# Shaping a nanobody against a VOC domain-containing protein

The starting design is a nanobody with no well-defined placement on its target, a bacterial VOC domain-containing protein. All complexes here are modelled, and the binding outcomes are predictions drawn from them, not measurements.

Target sequence: MSETTKPNPVTPYLSVRNGIEAISFYEQAFGAEEAERYEFEGKLGHAALRINGGVIFMADEFPEHEAMTGNVAPPTLGDRTTFTISLQVDDADAWHQRAVEAGCTSIRDVTEEFFGRHGKVRDPYGHVWSLVTMKAKA

Starting nanobody: DVQLQESGGGLVQAGGSLRLSCAASGSDLGFFVMGWWRQAPGKEREFVARIGFNIGPSLADSVKGRFTISIDSAENTLALQMNRLKPEDTAVYYCFAFRGRDYWGQGTQVTVSS

The two are predicted to dock like this:
């Protein structure tokens, strides 16, 4: 376990379809850096991705084991999810644009809010991300 | 440093059962994937079963319905229950685990006689 990859006590673990392809997508959309990858039988069994100084985990869904794993990918839930990942970034406008260019759908274009600039996207795998740039203190 | 140690191998008659165990030591951390592979003389190592922290159990077609993989969280051990054993199951069985890299045990011999 490297000093630069020590995760927070809370790490999102995303379930997707086509997880091997999804690694390349997150690299393109959010500048993700692959830290770990385990593949089997053409599927992604586990990955760790570093995004803007944070870490997420990811794997393909295994719906046949949902009773044990507790989750499936958003397409298996009718493209719904129960959470949003809030990604703090230095330029929400640039990050939102890059995400959309890579294939995300804008849920909310970037606007000025009380705390700073905020936009929201859904990625092609059904997961939802807020992109937030906090205001400098007044 | 992680070490994996298999136990439970041995000689059994066809139709019999064995239960393999694999104990992990040298780390308090869990593994994202653990499993069993086997190698018969003169053959390549082949997949038998795996179970993941977040992916559930999966077994090779040749052992489905006969073998069961599980984790005993109370003893922090990986198990492979092998029922209705066939001579073709004769092999050295290796425990493996994944967390950032692969870890392998030394193997335990299973011999199934007719």
């Amino acid at each position: 376990m490297s000093e630069t990859t020590k995760p927070n006590p809370v790490t999102p673990y995303l379930s997707v379809r086509n997880g091997i392809e999804a690694i390349s997508f997150y690299e393109q959309a959010f500048g993700a850096e692959e830290a770990e990858r385990y593949e089997f039988e053409g599927k992604l069994g586990h990955a760790a991705l570093r995004i803007n100084g944070g870490v997420i985990f990811m794997a393909d869904e295994f719906p046949e084991h949902e009773a044990m794993t507790g989750n499936v990918a958003p397409p298996t839930l009718g493209d719904r999810t129960t959470f949003t990942i809030s990604l703090q970034v230095d330029d929400a406008d640039a990050w939102h644009q890059r995400a959309v260019e890579a294939g995300c759908t804008s849920i909310r274009d970037v606007t000025e809010e009380f705390f700073g600039r905020h936009g929201k996207v859904r990625d092609p795998y059904g997961h939802v991300w807020s992109l937030v740039t906090m205001k400098a203190k007044a | 440093d992680v070490q994996l140690q298999e136990s439970g191998g041995g000689l059994v008659q066809a139709g019999g059962s064995l239960r393999l165990s694999c104990a992990a030591s040298g780390s308090d951390l869990g593994f994202f994937v653990m499993g069993w592979w086997r190698q018969a003389p003169g053959k390549e190592r082949e997949f038998v079963a795996r179970i993941g922290f977040n992916i559930g159990p999966s077994l090779a077609d040749s052992v489905k319905g006969r073998f069961t993989i599980s984790i005993d969280s109370a003893e922090n051990t990986l198990a492979l229950q092998m029922n209705r054993l066939k001579p073709e199951d004769t092999a050295v069985y290796y425990c493996f685990a994944f967390r950032g890299r692969d870890y392998w045990g030394q193997g335990t011999q299973v011999t199934v006689s007719s």

Numbering is sequential along each chain rather than by an antibody scheme. Substitutions are always in the binder, and each mutant is made from and compared with the baseline, the best design so far.

## The CDR2 and CDR3 loops

What does R50F do in CDR2?

Prediction: It is predicted to be harmful and is dropped. An aromatic ring replaces a positive charge, but neither version docks reliably, so contacts cannot explain the result.

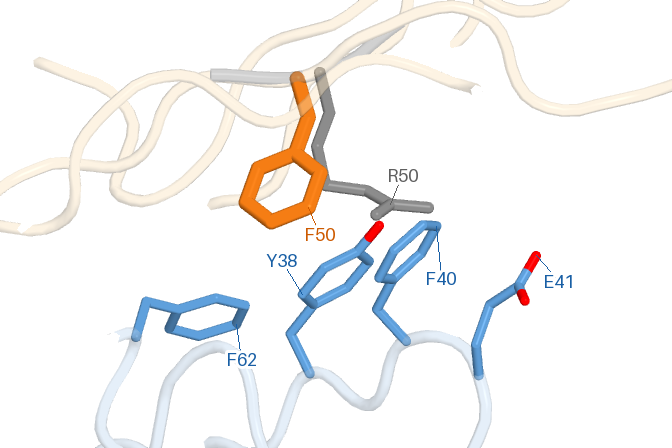
R50F with target Tyr38, Phe40, Glu41 and Phe62, showing the old side chain in gray, the new in orange and target residues in blue. Here and below, any dashes link polar atoms that lie close in one sampled model; the text goes by what most predictions agree on, which may be fewer bonds.

How does F98E, in CDR3, compare with the baseline?

Prediction: Predicted binding is weaker, and Phe98 stays. Trading a hydrophobic ring for a carboxylate may remove useful packing surface, though neither design has a dependable pose to show it.

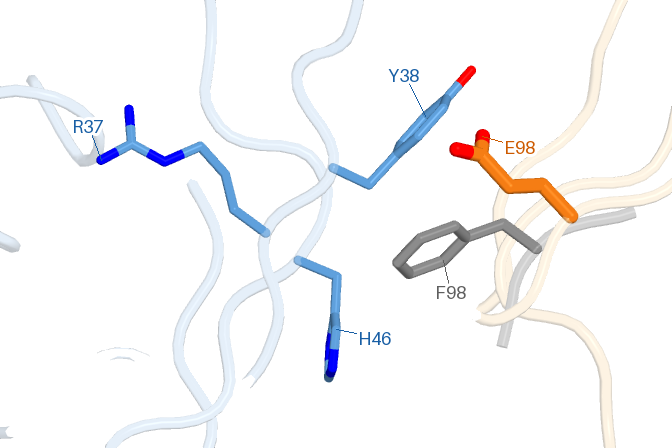
F98E beside target Arg37, Tyr38 and His46.

What follows from G52L in CDR2?

Prediction: Predicted binding is stronger, and this mutant becomes the baseline. The nanobody now takes a definite position, with its Leu52 against target Tyr38, Phe40 and Gly45. Leucine probably fills a hydrophobic space on these strands that glycine cannot.

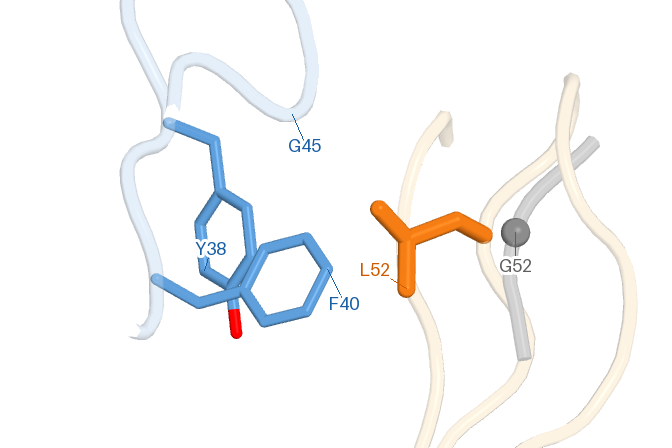
G52L among target Tyr38, Phe40 and Gly45.

## The loops along the target's surface

What happens with F32S + I55D, in CDR1 and CDR2?

Prediction: The pair reduces predicted binding and is set aside. In the baseline, Phe32 lies against target Glu36, His46 and Phe57, and binder Ile55 against target Phe40, Phe62 and His65. With both made polar, the pose becomes uncertain, but neither substitution can be blamed alone.

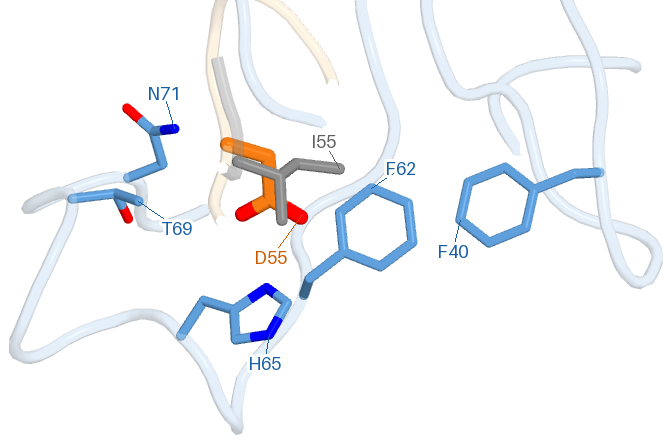
I55D with target Phe40, Phe62, His65, Thr69 and Asn71.

How does G56M fare in CDR2?

Prediction: Predicted binding is weaker, so Gly56 remains. The glycine only grazes target Met68, and the mutant has no settled placement. Methionine may crowd this spot or restrict the loop's backbone.

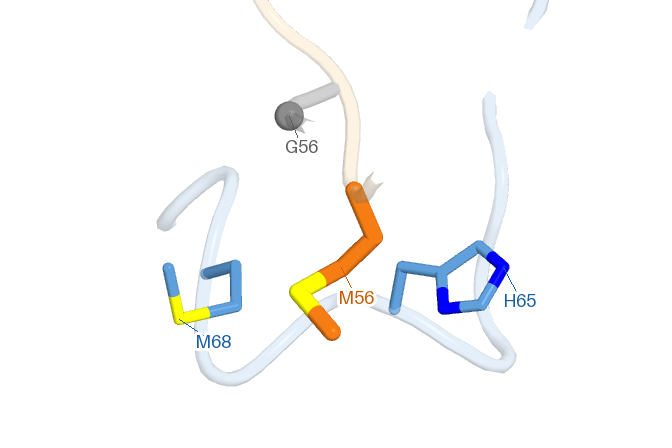
G56M near target His65 and Met68.

What about P57K + G100R, in CDR2 and CDR3?

Prediction: This combination is predicted to be harmful and is not kept. Binder position 57 trades a glancing contact with target Met68 for one with His65. Binder Arg100 rests on target Glu36, which glycine only brushed. That looks chemically favorable, so the contacts leave the loss unexplained.

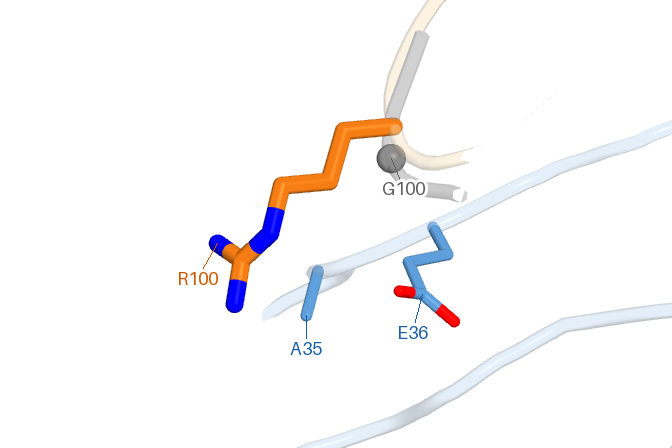
G100R beside target Ala35 and Glu36.

What is the effect of V33F in CDR1?

Prediction: Predicted binding is much weaker, and the baseline stands. Binder Val33 sits against target Tyr38, whereas the mutant loses its defined pose. The space probably cannot hold a full aromatic ring.

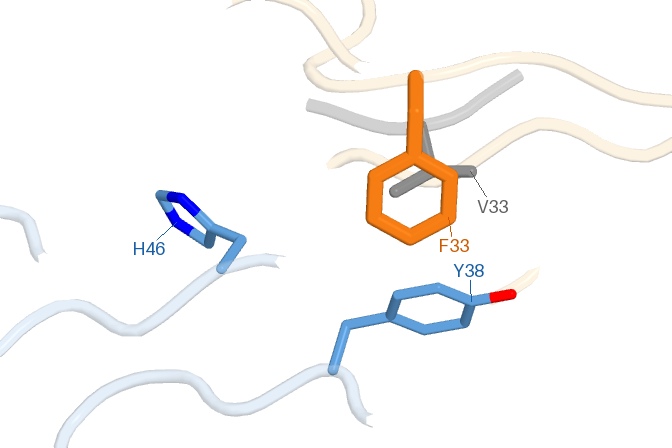
V33F with target Tyr38 and His46.

How does L29G in CDR1 turn out?

Prediction: Predicted binding is essentially unchanged, and Leu29 is retained. Its faint contact with target Lys6 disappears in the mutant. Target Glu36 loses a salt bridge to binder Arg99 but gains a hydrogen bond to the binder's Gly100 backbone, changes that may offset each other.

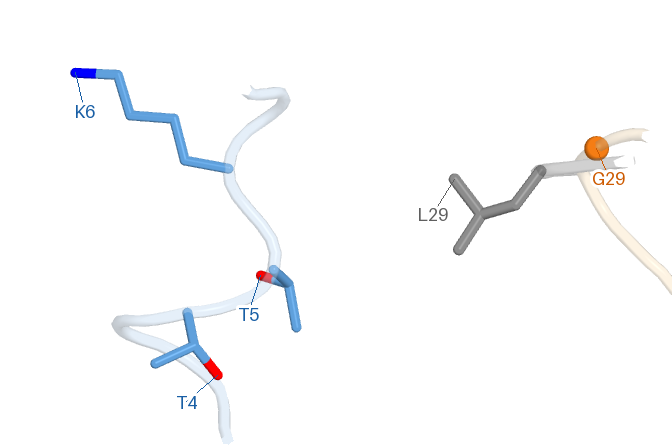
L29G near target Thr4, Thr5 and Lys6.

What comes of I55L + R101Y, in CDR2 and CDR3?

Prediction: The pair is predicted to be harmless but is not carried forward. Leu55 keeps isoleucine's contacts with target Phe62 and His65 while losing Phe40, and the binder's Gly100 backbone gains a hydrogen bond to target Glu36. Neither arginine nor tyrosine at position 101 consistently reaches the target.

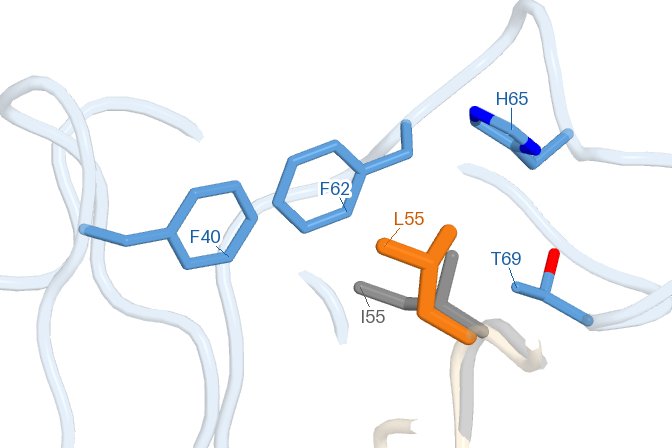
I55L with target Phe40, Phe62, His65 and Thr69.

How does L52F in CDR2 compare?

Prediction: Predicted binding is sharply reduced, so Leu52 stays. Leucine's fit against target Tyr38, Phe40 and Gly45 gives way to an uncertain pose. Together with the glycine result, this suggests a space that needs filling but cannot take a rigid ring.

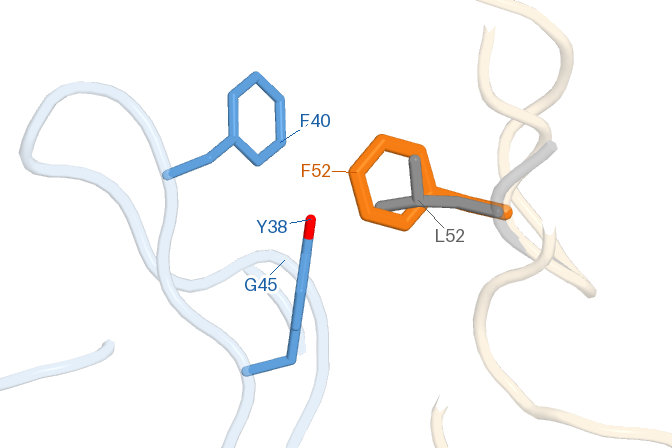
L52F among target Tyr38, Phe40 and Gly45.

## Around target Tyr38 and His65

What does R50H + I55T do in CDR2?

Prediction: Predicted binding is improved, and both substitutions enter the baseline. His50 keeps arginine's hydrogen bond to target Tyr38 and contact with Phe40, and adds packing against Tyr38. Thr55 still meets target Phe62 and His65 but exchanges Phe40 for Thr69.

Elsewhere, binder Phe47 reaches target Phe40 and Glu41, and the binder's Pro57 backbone hydrogen-bonds to target His65. Binder Leu52 leaves target Phe40, and binder Arg99 loses its salt bridge. The smaller side chains may let the surfaces settle together, though neither earns the credit alone.

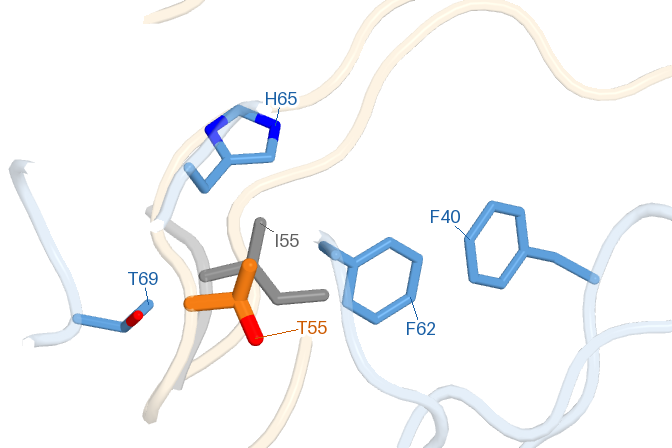
I55T with target Phe40, Phe62, His65 and Thr69.

How does F32L + F98H fare, in CDR1 and CDR3?

Prediction: It is predicted to be harmful, and both phenylalanines stay. Leu32 keeps target Glu36 but loses His46 and Phe57. Binder Phe98 lies against target Glu36, Arg37 and Tyr38; histidine packs only against Tyr38, hydrogen-bonding to Glu36 and the Arg37 backbone instead. Binder Phe53 picks up target His46, but binder Thr55 loses target Phe62 and His65. The new bonds apparently do not repay the lost packing.

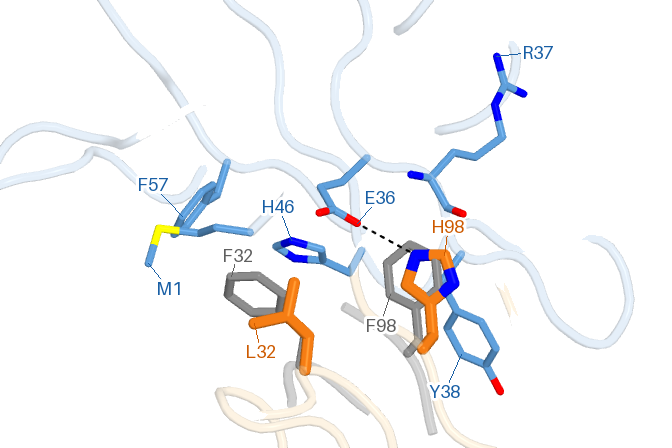
F32L + F98H with target Glu36, Arg37, Tyr38, His46 and Phe57.

What follows from T55D + P57S in CDR2?

Prediction: Predicted binding is about the same, and the baseline is kept. Asp55 holds target Phe62 and His65, hydrogen-bonding to the latter, but loses Thr69. Ser57 keeps the backbone bond to target His65 and gives up Met68. Binder Ser58 loses its bond to target His65, while binder Asn54 and Phe98 gain contacts with target Asn71 and His46, respectively. These exchanges seem to balance.

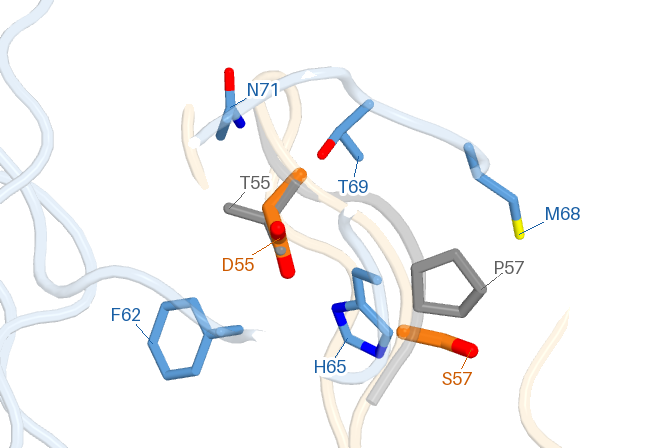
T55D + P57S with target Phe62, His65, Met68, Thr69 and Asn71.

## Target Tyr13, Glu36 and the surrounding surface

What is the effect of N54M + G100Y, in CDR2 and CDR3?

Prediction: Predicted binding is reduced, and neither substitution is adopted. Met54 meets target Tyr13 as asparagine does. Tyr100 preserves glycine's backbone bond to target Glu36 and adds contacts with Met1 and Thr5, a possibly flexible stretch that may offer little. Binder Thr55 loses target His65, but the cause of the decline is not isolated.

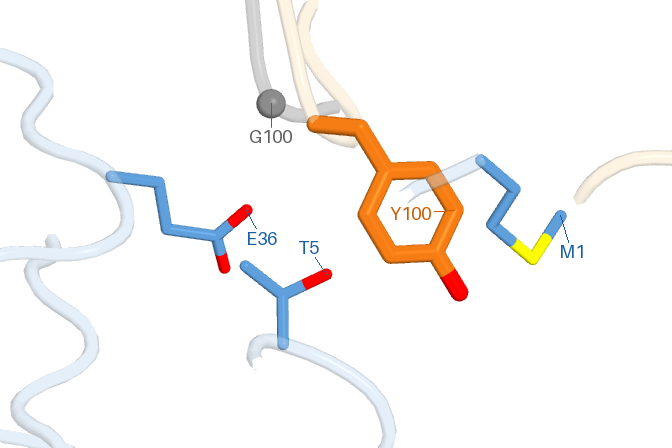
G100Y near target Met1, Thr5 and Glu36.

What does N54L do on its own?

Prediction: Predicted binding is weaker, so Asn54 stays. Both side chains touch target Tyr13, but with leucine the binder's Phe53 no longer does. Asparagine may support a loop shape that hydrophobic replacements disturb.

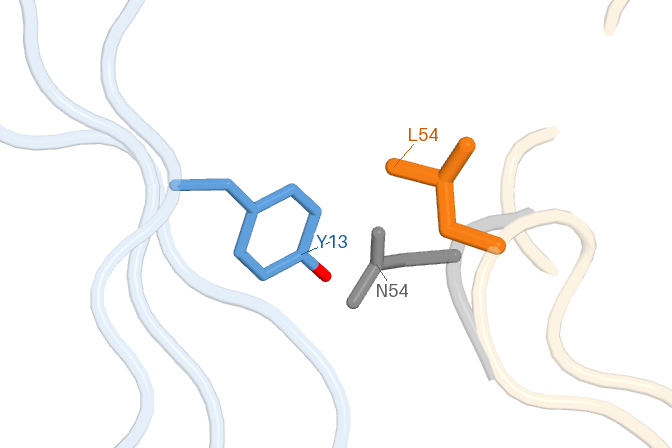
N54L beside target Tyr13.

How does F98M in CDR3 turn out?

Prediction: It is predicted to be helpful and joins the baseline. Met98 keeps target Glu36 and Tyr38 and trades Arg37 for His46. Binder Trp37 now packs against target Tyr38, although the binder's Pro57 backbone bond to target His65 is lost. A flexible hydrophobic chain may fit here better than a ring or a charge.

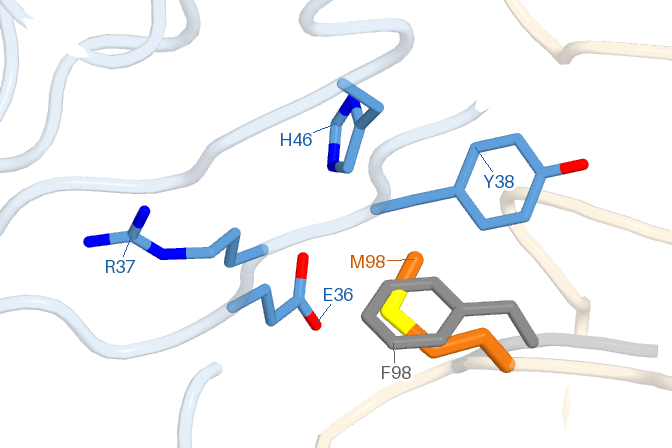
F98M among target Glu36, Arg37, Tyr38 and His46.

What happens with M34R + S58Q, in CDR1 and CDR2?

Prediction: Predicted binding is stronger, and both are kept. Ser58 scarcely reaches target His65, whereas the longer Gln58 lies against it and forms a hydrogen bond. Binder position 34 makes no lasting target contact in either form, so glutamine is the more visible explanation, but the pair does not separate their effects.

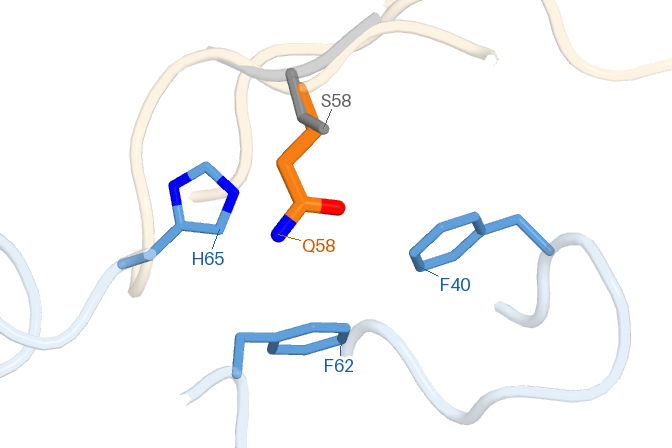
S58Q with target Phe40, Phe62 and His65.

## The whole interface

The best design carries M34R + R50H + G52L + I55T + S58Q + F98M. Its predicted binding is far stronger than that of the start, and its interface is modelled with confidence.

Final nanobody: DVQLQESGGGLVQAGGSLRLSCAASGSDLGFFVRGWWRQAPGKEREFVAHILFNTGPQLADSVKGRFTISIDSAENTLALQMNRLKPEDTAVYYCFAMRGRDYWGQGTQVTVSS

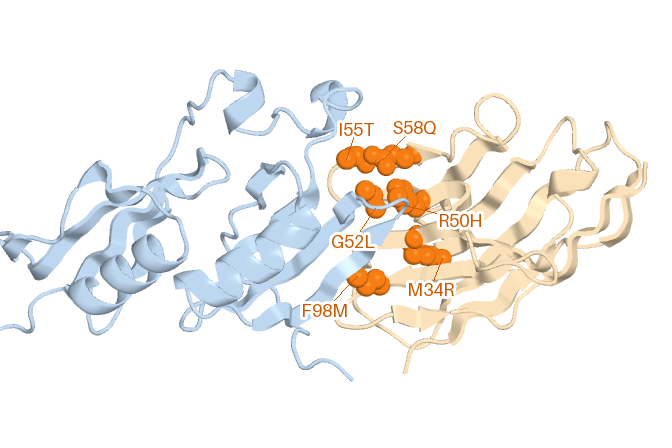
The final complex, with the target in pale blue, the binder in pale orange and side chains that differ from the start as orange spheres.

The predictions favor a binder that closely surrounds target Tyr38 and Phe40. Binder Val33, Leu52, Phe96 and Met98 supply hydrophobic packing against Tyr38, and binder Phe47 covers Phe40. Binder Trp37 and His50 touch both rings and hydrogen-bond to the tyrosine. Size appears decisive: small at 33, medium and aliphatic at 52, flexible and nonpolar at 98.

Around this core, the favored binder keeps aromatic Phe32 and polar Asn54, and presents Thr55 and Gln58 to target His65. Position 55 appears to tolerate varied chemistry, and positions 29 and 101 seem to matter little.

The predictions argue most strongly against phenylalanine at binder positions 33 and 52, and also against Phe50, Leu54, Met56 and Glu98. Shrinking Phe32 or enlarging Gly100 looks unfavorable too, though that evidence comes only from paired substitutions.